# Designing a nanobody against Rpo6

The target is DNA-directed RNA polymerase subunit Rpo6.

Target sequence: MWPTDRLTRFEVARIVGARALQIALGAPVLVKLKKGEKFNPIELAKREFMEGIVPITVKRPLPTGEKVVIDIKKAIKNWIKEYGSL

Starting nanobody, numbered sequentially along its chain: QVQLQESGGGLVQPGGSLRLSCAASGSISSTNIMGWYRQTPGNQRELVATITYGGNTDYADSLKGRFTISRENAENTVYLQMNSLKPEDTAIYYCKYLEMVSLGDFAKYWGQGTQVTVSS

Computed backbone of the complex, before any changes:
């Protein structure tokens, strides 16, 4: 059974890295910059991720060769919850 | 490094209210998520509520409607308003701070906890 509501650390890094690249190439930023904050695509992407609003569709290939769409908002929520467990 | 200081715990009768506070100090990141967890003897800590830096909240399903999490970023402080308290809410309440340090790498910090006791 392949969980579609969870993310590995590798997947988190790829999501945030991909979003940072989109922002660096001119995509609209989905969080507000703080007063006097320098534009930093990586930091803005990290903030979008932690807010659960990263606009990226993730498709994970199954061993069968089929791909499943990951529910990113649910996966981010579960990732944060798991880091809250002892 | 981040340090957390909880306050506001105590003894209250069923149906009463308490407001917990957690002040964060040190190197505070705008990627942080802060939250409240609680623990009873013999059990693992359980999630109560979380709040993102931008104010997005999430609650344990069983506690929705009775507890409200909020934050004041100018003071780096998170609050838990607990209403209609029940004896089963008796626990040590812990503040947690989570941030993304680098891509896919996280740091977490816990407070020392504050006791909440609900008894008739």
């Amino acid at each position: 059974m392949w969980p579609t509501d969870r993310l590995t650390r590798f997947e988190v890094a790829r999501i945030v890295g991909a979003r940072a690249l989109q922002i660096a190439l001119g995509a609209p930023v989905l969080v507000k910059l703080k007063k006097g904050e320098k534009f930093n695509p990586i930091e803005l992407a990290k903030r979008e991720f932690m807010e659960g609003i990263v606009p990226i569709t993730v498709k994970r290939p199954l061993p069968t060769g089929e791909k499943v769409v990951i529910d990113i908002k649910k996966a981010i929520k579960n990732w944060i919850k798991e880091y809250g467990s002892l | 490094q981040v340090q957390l200081q909880e306050s506001g715990g105590g003894l209250v009768q069923p149906g009463g209210s308490l407001r917990l506070s957690c002040a964060a100090s040190g190197s505070i990141s705008s990627t942080n998520i802060m939250g409240w967890y609680r623990q009873t003897p013999g059990n693992q800590r359980e999630l109560v509520a979380t709040i993102t830096y931008g104010g997005n909240t999430d609650y344990a399903d069983s506690l929705k409607g009775r507890f409200t999490i909020s934050r004041e970023n100018a003071e780096n402080t998170v609050y838990l308003q607990m209403n209609s308290l029940k004896p089963e809410d008796t626990a040590i309440y812990y503040c947690k701070y989570l941030e993304m340090v680098s891509l896919g790498d996280f740091a977490k910090y816990w407070g020392q906890g504050t006791q909440v006791t609900v008894s008739s």

All structures and outcomes here are computed predictions, not measurements.

## Across the CDR loops

Step 1. The binder's Ile33, in CDR1, rests against the target's Met50 and Ile80, while Gly55, in CDR2, has no stable contact. Does Ile33→Gln + Gly55→Asp increase binding, decrease it or leave it unchanged?

Prediction: It decreases it, so the starting design stays. Gln33 keeps only the target's Ile80, and Asp55 finds no partner. A polar amide may suit this hydrophobic spot poorly, but either change could be responsible.

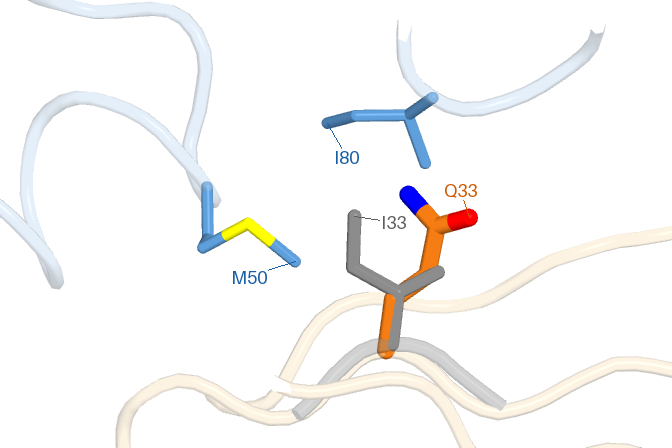
Ile33→Gln beside the target's Met50 and Ile80, with the old side chain gray, the new one orange and target residues blue. Throughout, dashed lines are the polar contacts of just the one model drawn; the discussion ignores those that don't recur across predictions.

Step 2. In CDR3, Val101 hydrogen-bonds through its backbone to the target's Lys46, and Lys108 grazes the target's Tyr83 and Ser85. Is Val101→Thr + Lys108→Asp a worse binder than the best design so far?

Prediction: No, they are comparable, and neither change is kept. The contacts persist, as one might expect of a backbone bond and a glancing touch.

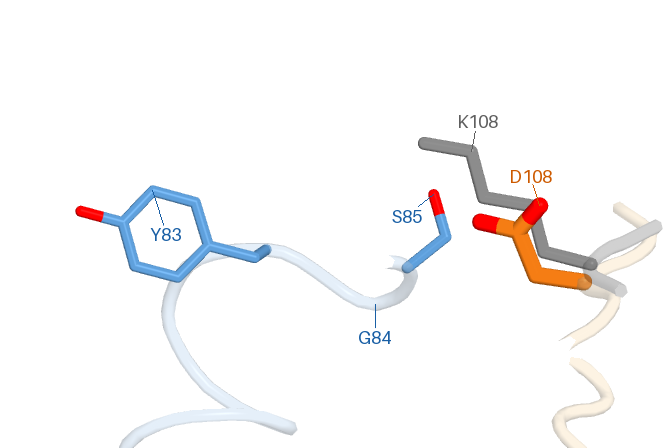
Lys108→Asp near the target's Tyr83, Gly84 and Ser85.

Step 3. Thr52, in CDR2, hydrogen-bonds to the target's Glu51. Phe106, in CDR3, nestles among the target's Val12, Met50, Trp79 and Tyr83. Would Thr52→Asn + Phe106→Glu help or hurt?

Prediction: It hurts badly and is dropped. The variant cannot be placed reliably on the target. Burying a charge in a hydrophobic pocket is the likely problem, though Asn52 may contribute.

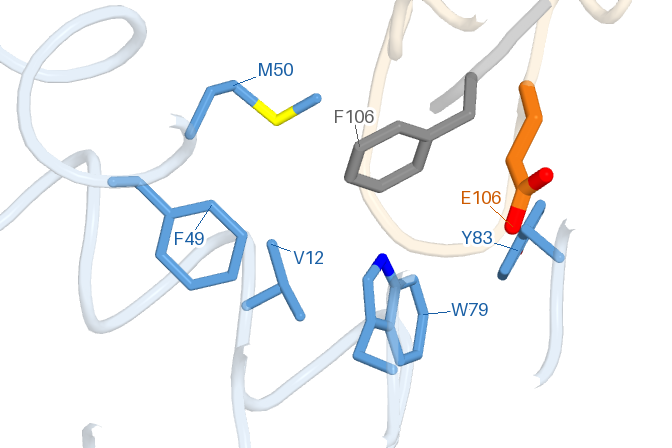
Phe106→Glu, overlaid on the earlier pose, among the target's Val12, Phe49, Met50, Trp79 and Tyr83.

Step 4. In CDR2, Tyr53 leans on the target's Lys34, and Asp58 forms a salt bridge with the target's Lys77. With Tyr53→Val + Asp58→Tyr, does the binder hold on any differently?

Prediction: Yes, its hold weakens, and the pair is discarded. Val53 only skims the target's Glu51. Tyr58 lies against the target's Lys77 and Lys81, hydrogen-bonding to the latter, and binder Thr31 reaches the target's Met50. These gains may not repay the lost salt bridge and Lys34 contact.

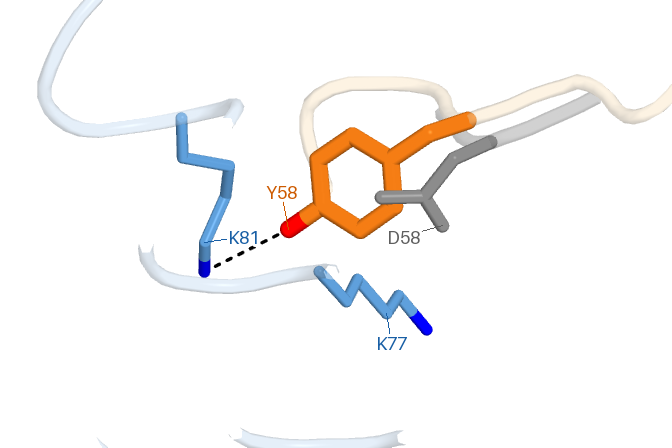
Asp58→Tyr beside the target's Lys77 and Lys81.

## CDR3 and CDR1 along the helices

Step 5. Met100, in CDR3, fits among the target's Val16, Lys46, Phe49 and Met50. Is binding increased, decreased or unchanged by Met100→Pro?

Prediction: Sharply decreased, so methionine stays. No dependable binding arrangement emerges. Proline probably cannot fill the pocket, and its rigid backbone may distort the loop.

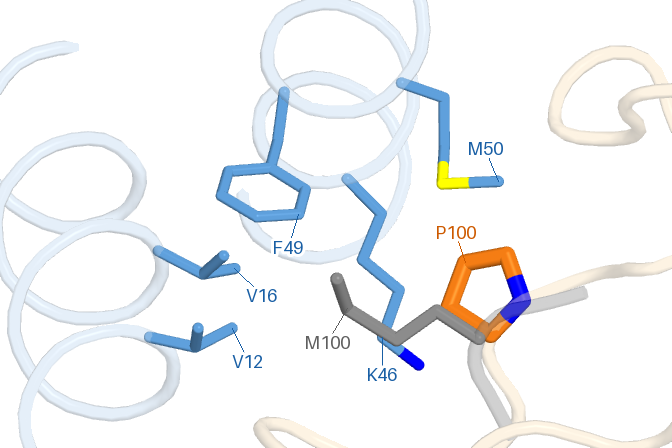
Met100→Pro with the target's Val12, Val16, Lys46, Phe49 and Met50.

Step 6. Leu98, in CDR3, touches the target's Met50, Ile80 and Tyr83. Does Leu98→Val bind worse than the best design so far?

Prediction: No, about equally, and leucine is retained. Val98 meets the target's Trp79 instead, while binder Lys96 and Phe106 lose their packing against the target's Gly84 and Tyr83, respectively. The new hydrophobic contact may compensate in this setting.

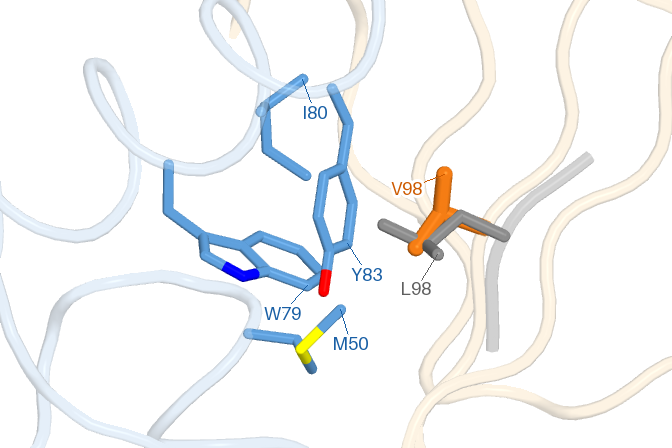
Leu98→Val among the target's Met50, Trp79, Ile80 and Tyr83.

Step 7. Ser30, in CDR1, hydrogen-bonds to the target's Arg47. Would Ser30→Gln help or hurt the interaction?

Prediction: Neither, really, and it is set aside. Gln30 and binder Thr31 now lie against that arginine, and binder Lys108 bonds to the backbone of the target's Leu86. These contacts may offset the lost hydrogen bond.

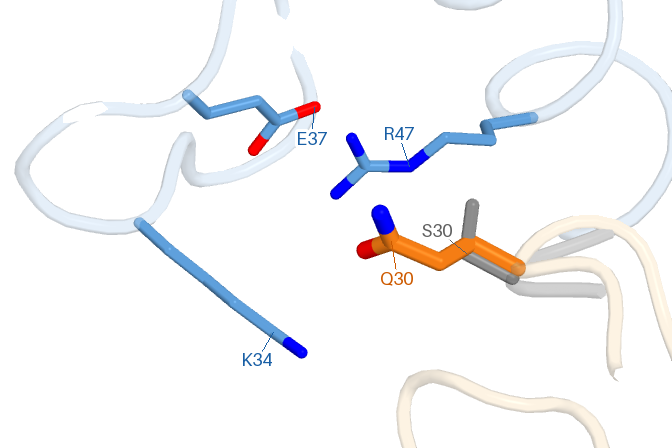
Ser30→Gln near the target's Lys34, Glu37 and Arg47.

Step 8. Glu99, in CDR3, just brushes the target's Met50. Does swapping in Glu99→Arg alter the binder's grip?

Prediction: Yes, it loosens, so glutamate stays. Arg99 makes the same faint contact, while binder Thr31 gains the target's Arg47 and binder Lys108 bonds to the backbone of the target's Tyr83. The contacts do not explain the decline, though added positive charge may be unwelcome on this lysine- and arginine-rich face.

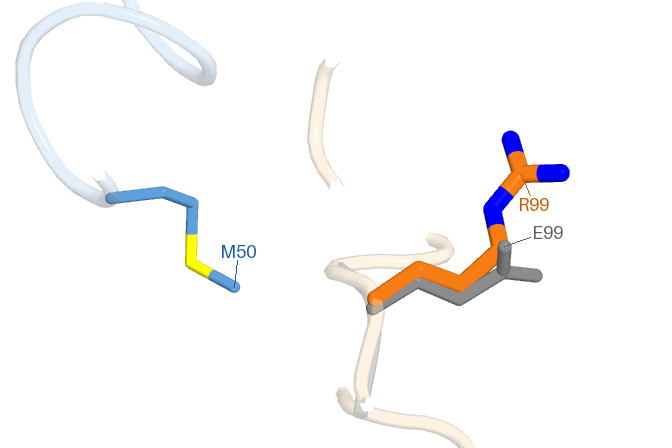
Glu99→Arg beside the target's Met50.

Step 9. Leu103, in CDR3, covers the target's Ala13, Val16 and Lys46. How would you classify binding after Leu103→Ile: increased, decreased or unchanged?

Prediction: Essentially unchanged, and leucine remains. Ile103 trades the target's Lys46 for Ile42, and binder Thr31 picks up the target's Arg47. This patch apparently accepts either hydrophobic shape.

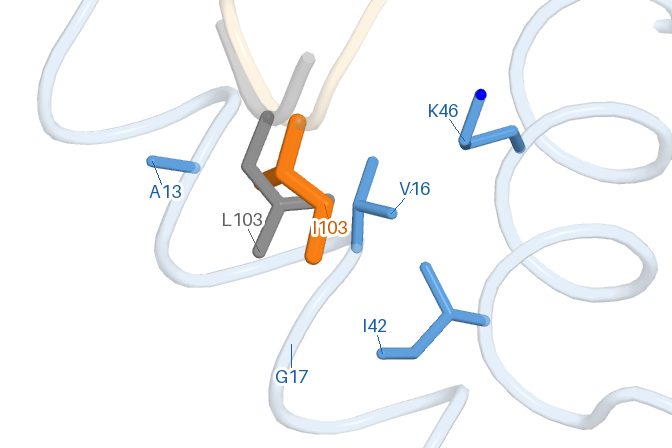
Leu103→Ile with the target's Ala13, Val16, Gly17, Ile42 and Lys46.

## The CDR2 turn

Step 10. The binder's Tyr53 sits against the target's Lys34. Is Tyr53→Phe worse at binding than the best design so far?

Prediction: No, the two are similar, and tyrosine stays. Phe53 only grazes the target's Lys34 and Glu51, suggesting that neither the hydroxyl nor close packing there matters much.

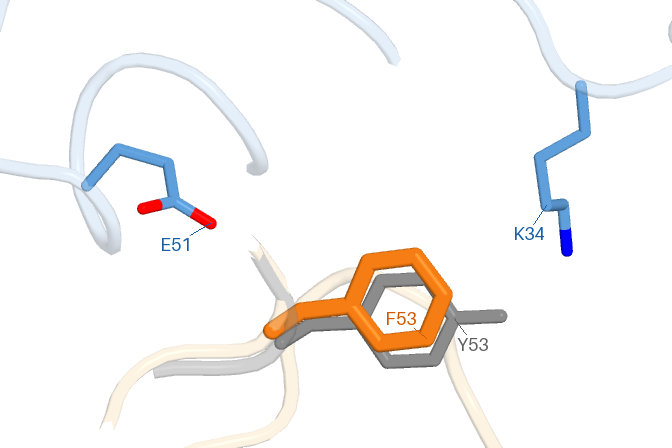
Tyr53→Phe near the target's Lys34 and Glu51.

Step 11. The binder's Gly55 has no lasting contact with the target. Does Gly55→Thr help or hurt?

Prediction: Neither, and it is not adopted. Thr55 also stays clear of the target, so the turn seems to tolerate this side chain without profiting from it.

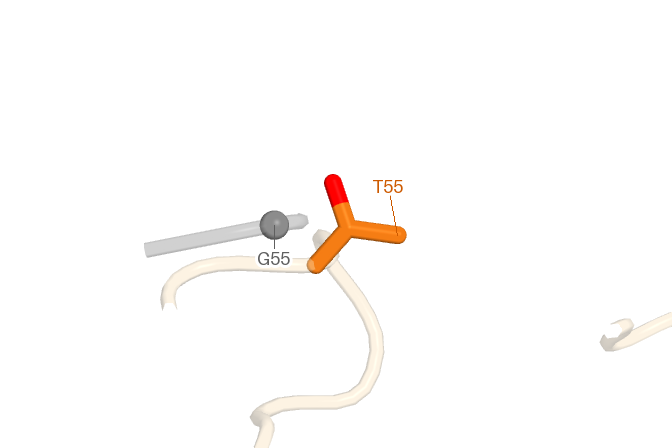
Gly55→Thr, with no target residue close enough to draw.

## CDR1, CDR2 and the flanks of CDR3

Step 12. In CDR1, Thr31 touches the target's Lys46, and Ile33 the target's Met50 and Ile80. If we swap in Thr31→Ser + Ile33→Ala, does the binder hold on differently?

Prediction: Yes, it holds on better and becomes the best design so far. Ser31 keeps the target's Lys46, and Ala33 only Ile80. Binder Ser30 moves its hydrogen bond to the target's Lys34 while still touching Arg47. Framework Tyr37 bonds to the backbone of the target's Lys81, though it and binder Lys96 no longer pack against the target's Gly84.

Smaller side chains may let the binder settle more comfortably, but neither change can be credited alone. Since the target's Met50 drops away here too, that loss hardly explains step 1 by itself.

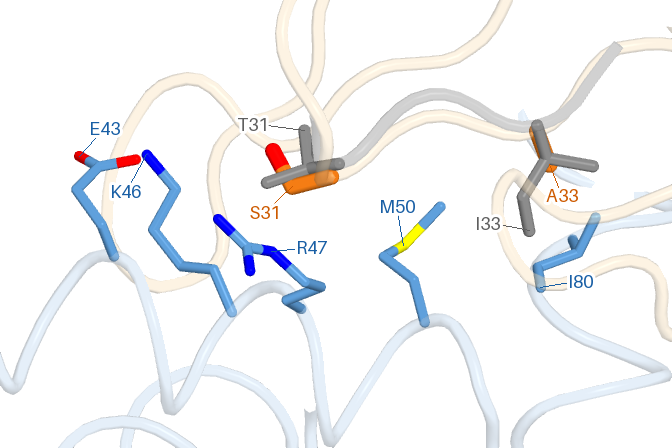
Thr31→Ser + Ile33→Ala with the target's Glu43, Lys46, Arg47, Met50 and Ile80.

Step 13. In this new design, the binder's Lys108 touches the target's Gly84 and hydrogen-bonds to its backbone. Does Lys108→Asp raise binding, lower it or leave it unchanged?

Prediction: It raises it, and the change is carried forward. Asp108 lies against the target's Tyr83, to which binder Phe106 gains a backbone hydrogen bond. The shorter, acidic side chain may let CDR3 sit better. In step 2, the different CDR1 or the accompanying Val101→Thr may have hidden this benefit.

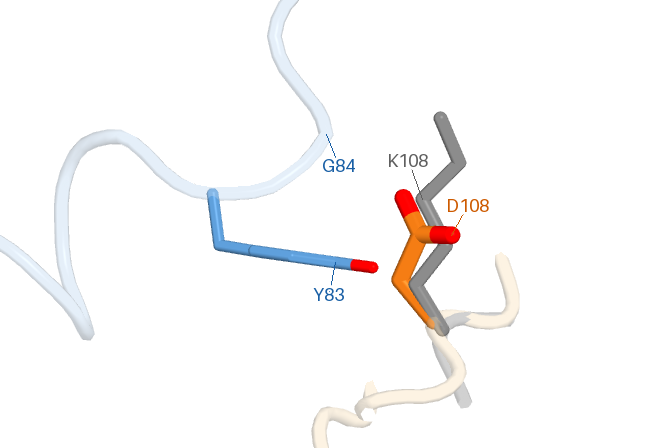
Lys108→Asp beside the target's Tyr83 and Gly84.

Step 14. Thr57, in CDR2, makes only fleeting contact with the target's Lys77. Is Thr57→Ser a worse binder than the best design so far?

Prediction: No, they are about level, and threonine stays. Ser57 has no consistent contact, but there was probably little to lose.

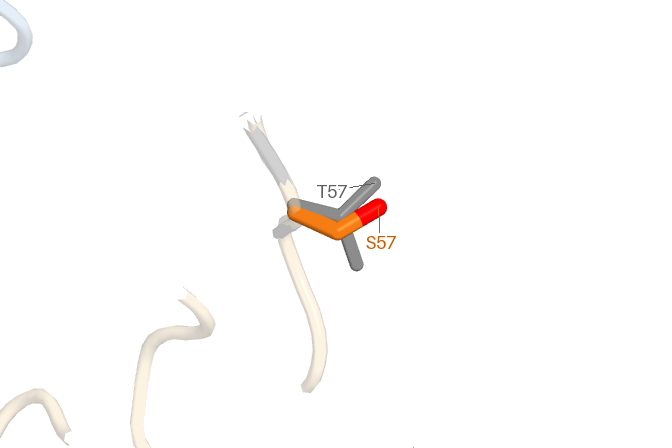
Thr57→Ser, with no target residue within drawing range.

Step 15. The binder's Leu98 now rests on the target's Ile80 and Tyr83. Would Leu98→Val help or hurt in this setting?

Prediction: It hurts, so leucine is kept. Val98 retains only the target's Tyr83, and binder Val101 loses its backbone bond to the target's Lys46. Unlike in step 6, valine gains no contact with the target's Trp79, which may leave its shorter reach uncompensated.

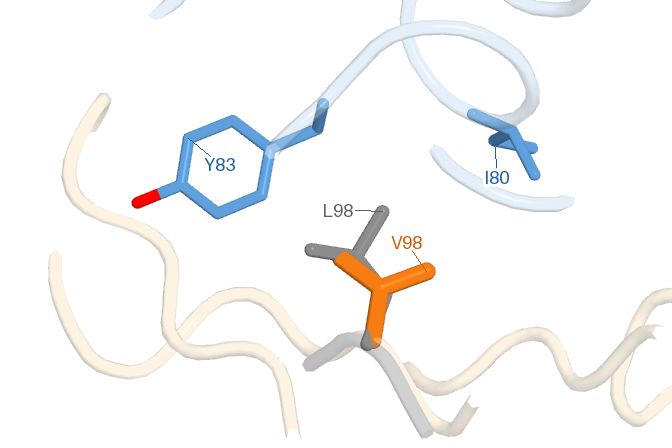
Leu98→Val beside the target's Ile80 and Tyr83.

Step 16. Asn32, in CDR1, lightly brushes the target's Met50. Does Asn32→Ser alter the binder's hold?

Prediction: Yes, it tightens, and the change is kept. Ser32 touches just as lightly, but binder Ser31 gains a hydrogen bond to the backbone of the target's Arg47, while binder Tyr53 loses a backbone bond to the target's Glu51. The benefit is probably indirect, arising from how CDR1 sits.

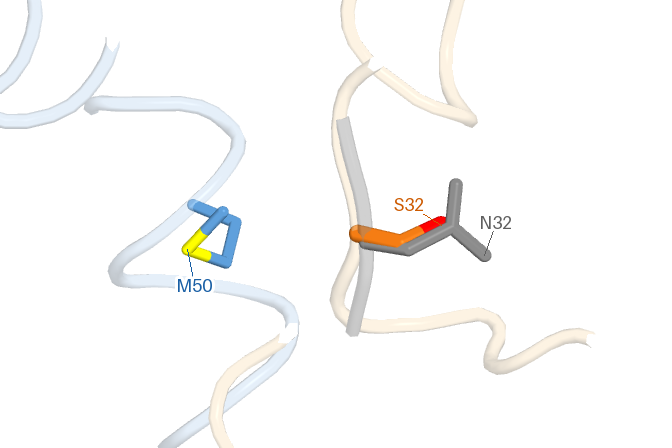
Asn32→Ser near the target's Met50.

## What Rpo6 wants from a binder

The best design overall carries Thr31→Ser + Asn32→Ser + Ile33→Ala + Lys108→Asp. It is predicted to bind far better than the start, with a confidently modelled interface.

Final sequence: QVQLQESGGGLVQPGGSLRLSCAASGSISSSSAMGWYRQTPGNQRELVATITYGGNTDYADSLKGRFTISRENAENTVYLQMNSLKPEDTAIYYCKYLEMVSLGDFADYWGQGTQVTVSS

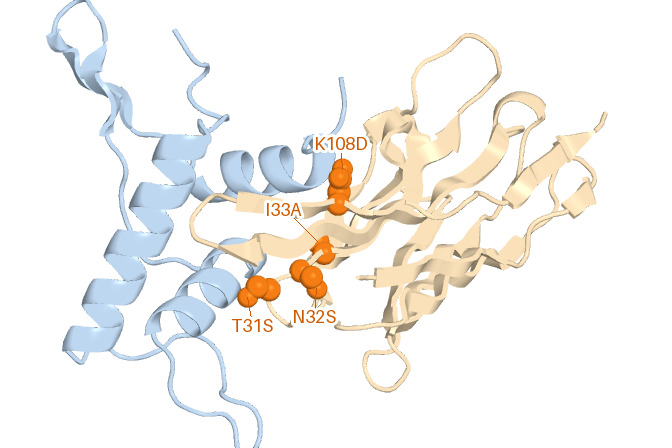
The final complex, with the target pale blue, the binder pale orange and the changed side chains as orange spheres.

The predictions favor a hydrophobic CDR3 core. Binder Met100 meets the target's Val16, Lys46 and Phe49, and Phe106 fills the pocket formed by the target's Val12, Met50, Trp79 and Tyr83. Leucine suits binder position 98, while 103 accepts leucine or isoleucine.

Around that core, they favor small side chains at binder positions 31 to 33 and aspartate at 108. The modelled complex also has binder Thr52, Gly54 and Asn56 hydrogen-bonding to the target's Glu51, and salt bridges from binder Asp58 and Asp105 to the target's Lys81 and Arg9, respectively. The conservative changes at 53 (phenylalanine) and 57 (serine) make little difference.

The predictions argue against proline at binder position 100, arginine at 99 and, once the surroundings are remodelled, valine at 98. Glutamate at 106, glutamine at 33 and the loss of Asp58 also look risky, although each appears only alongside another change.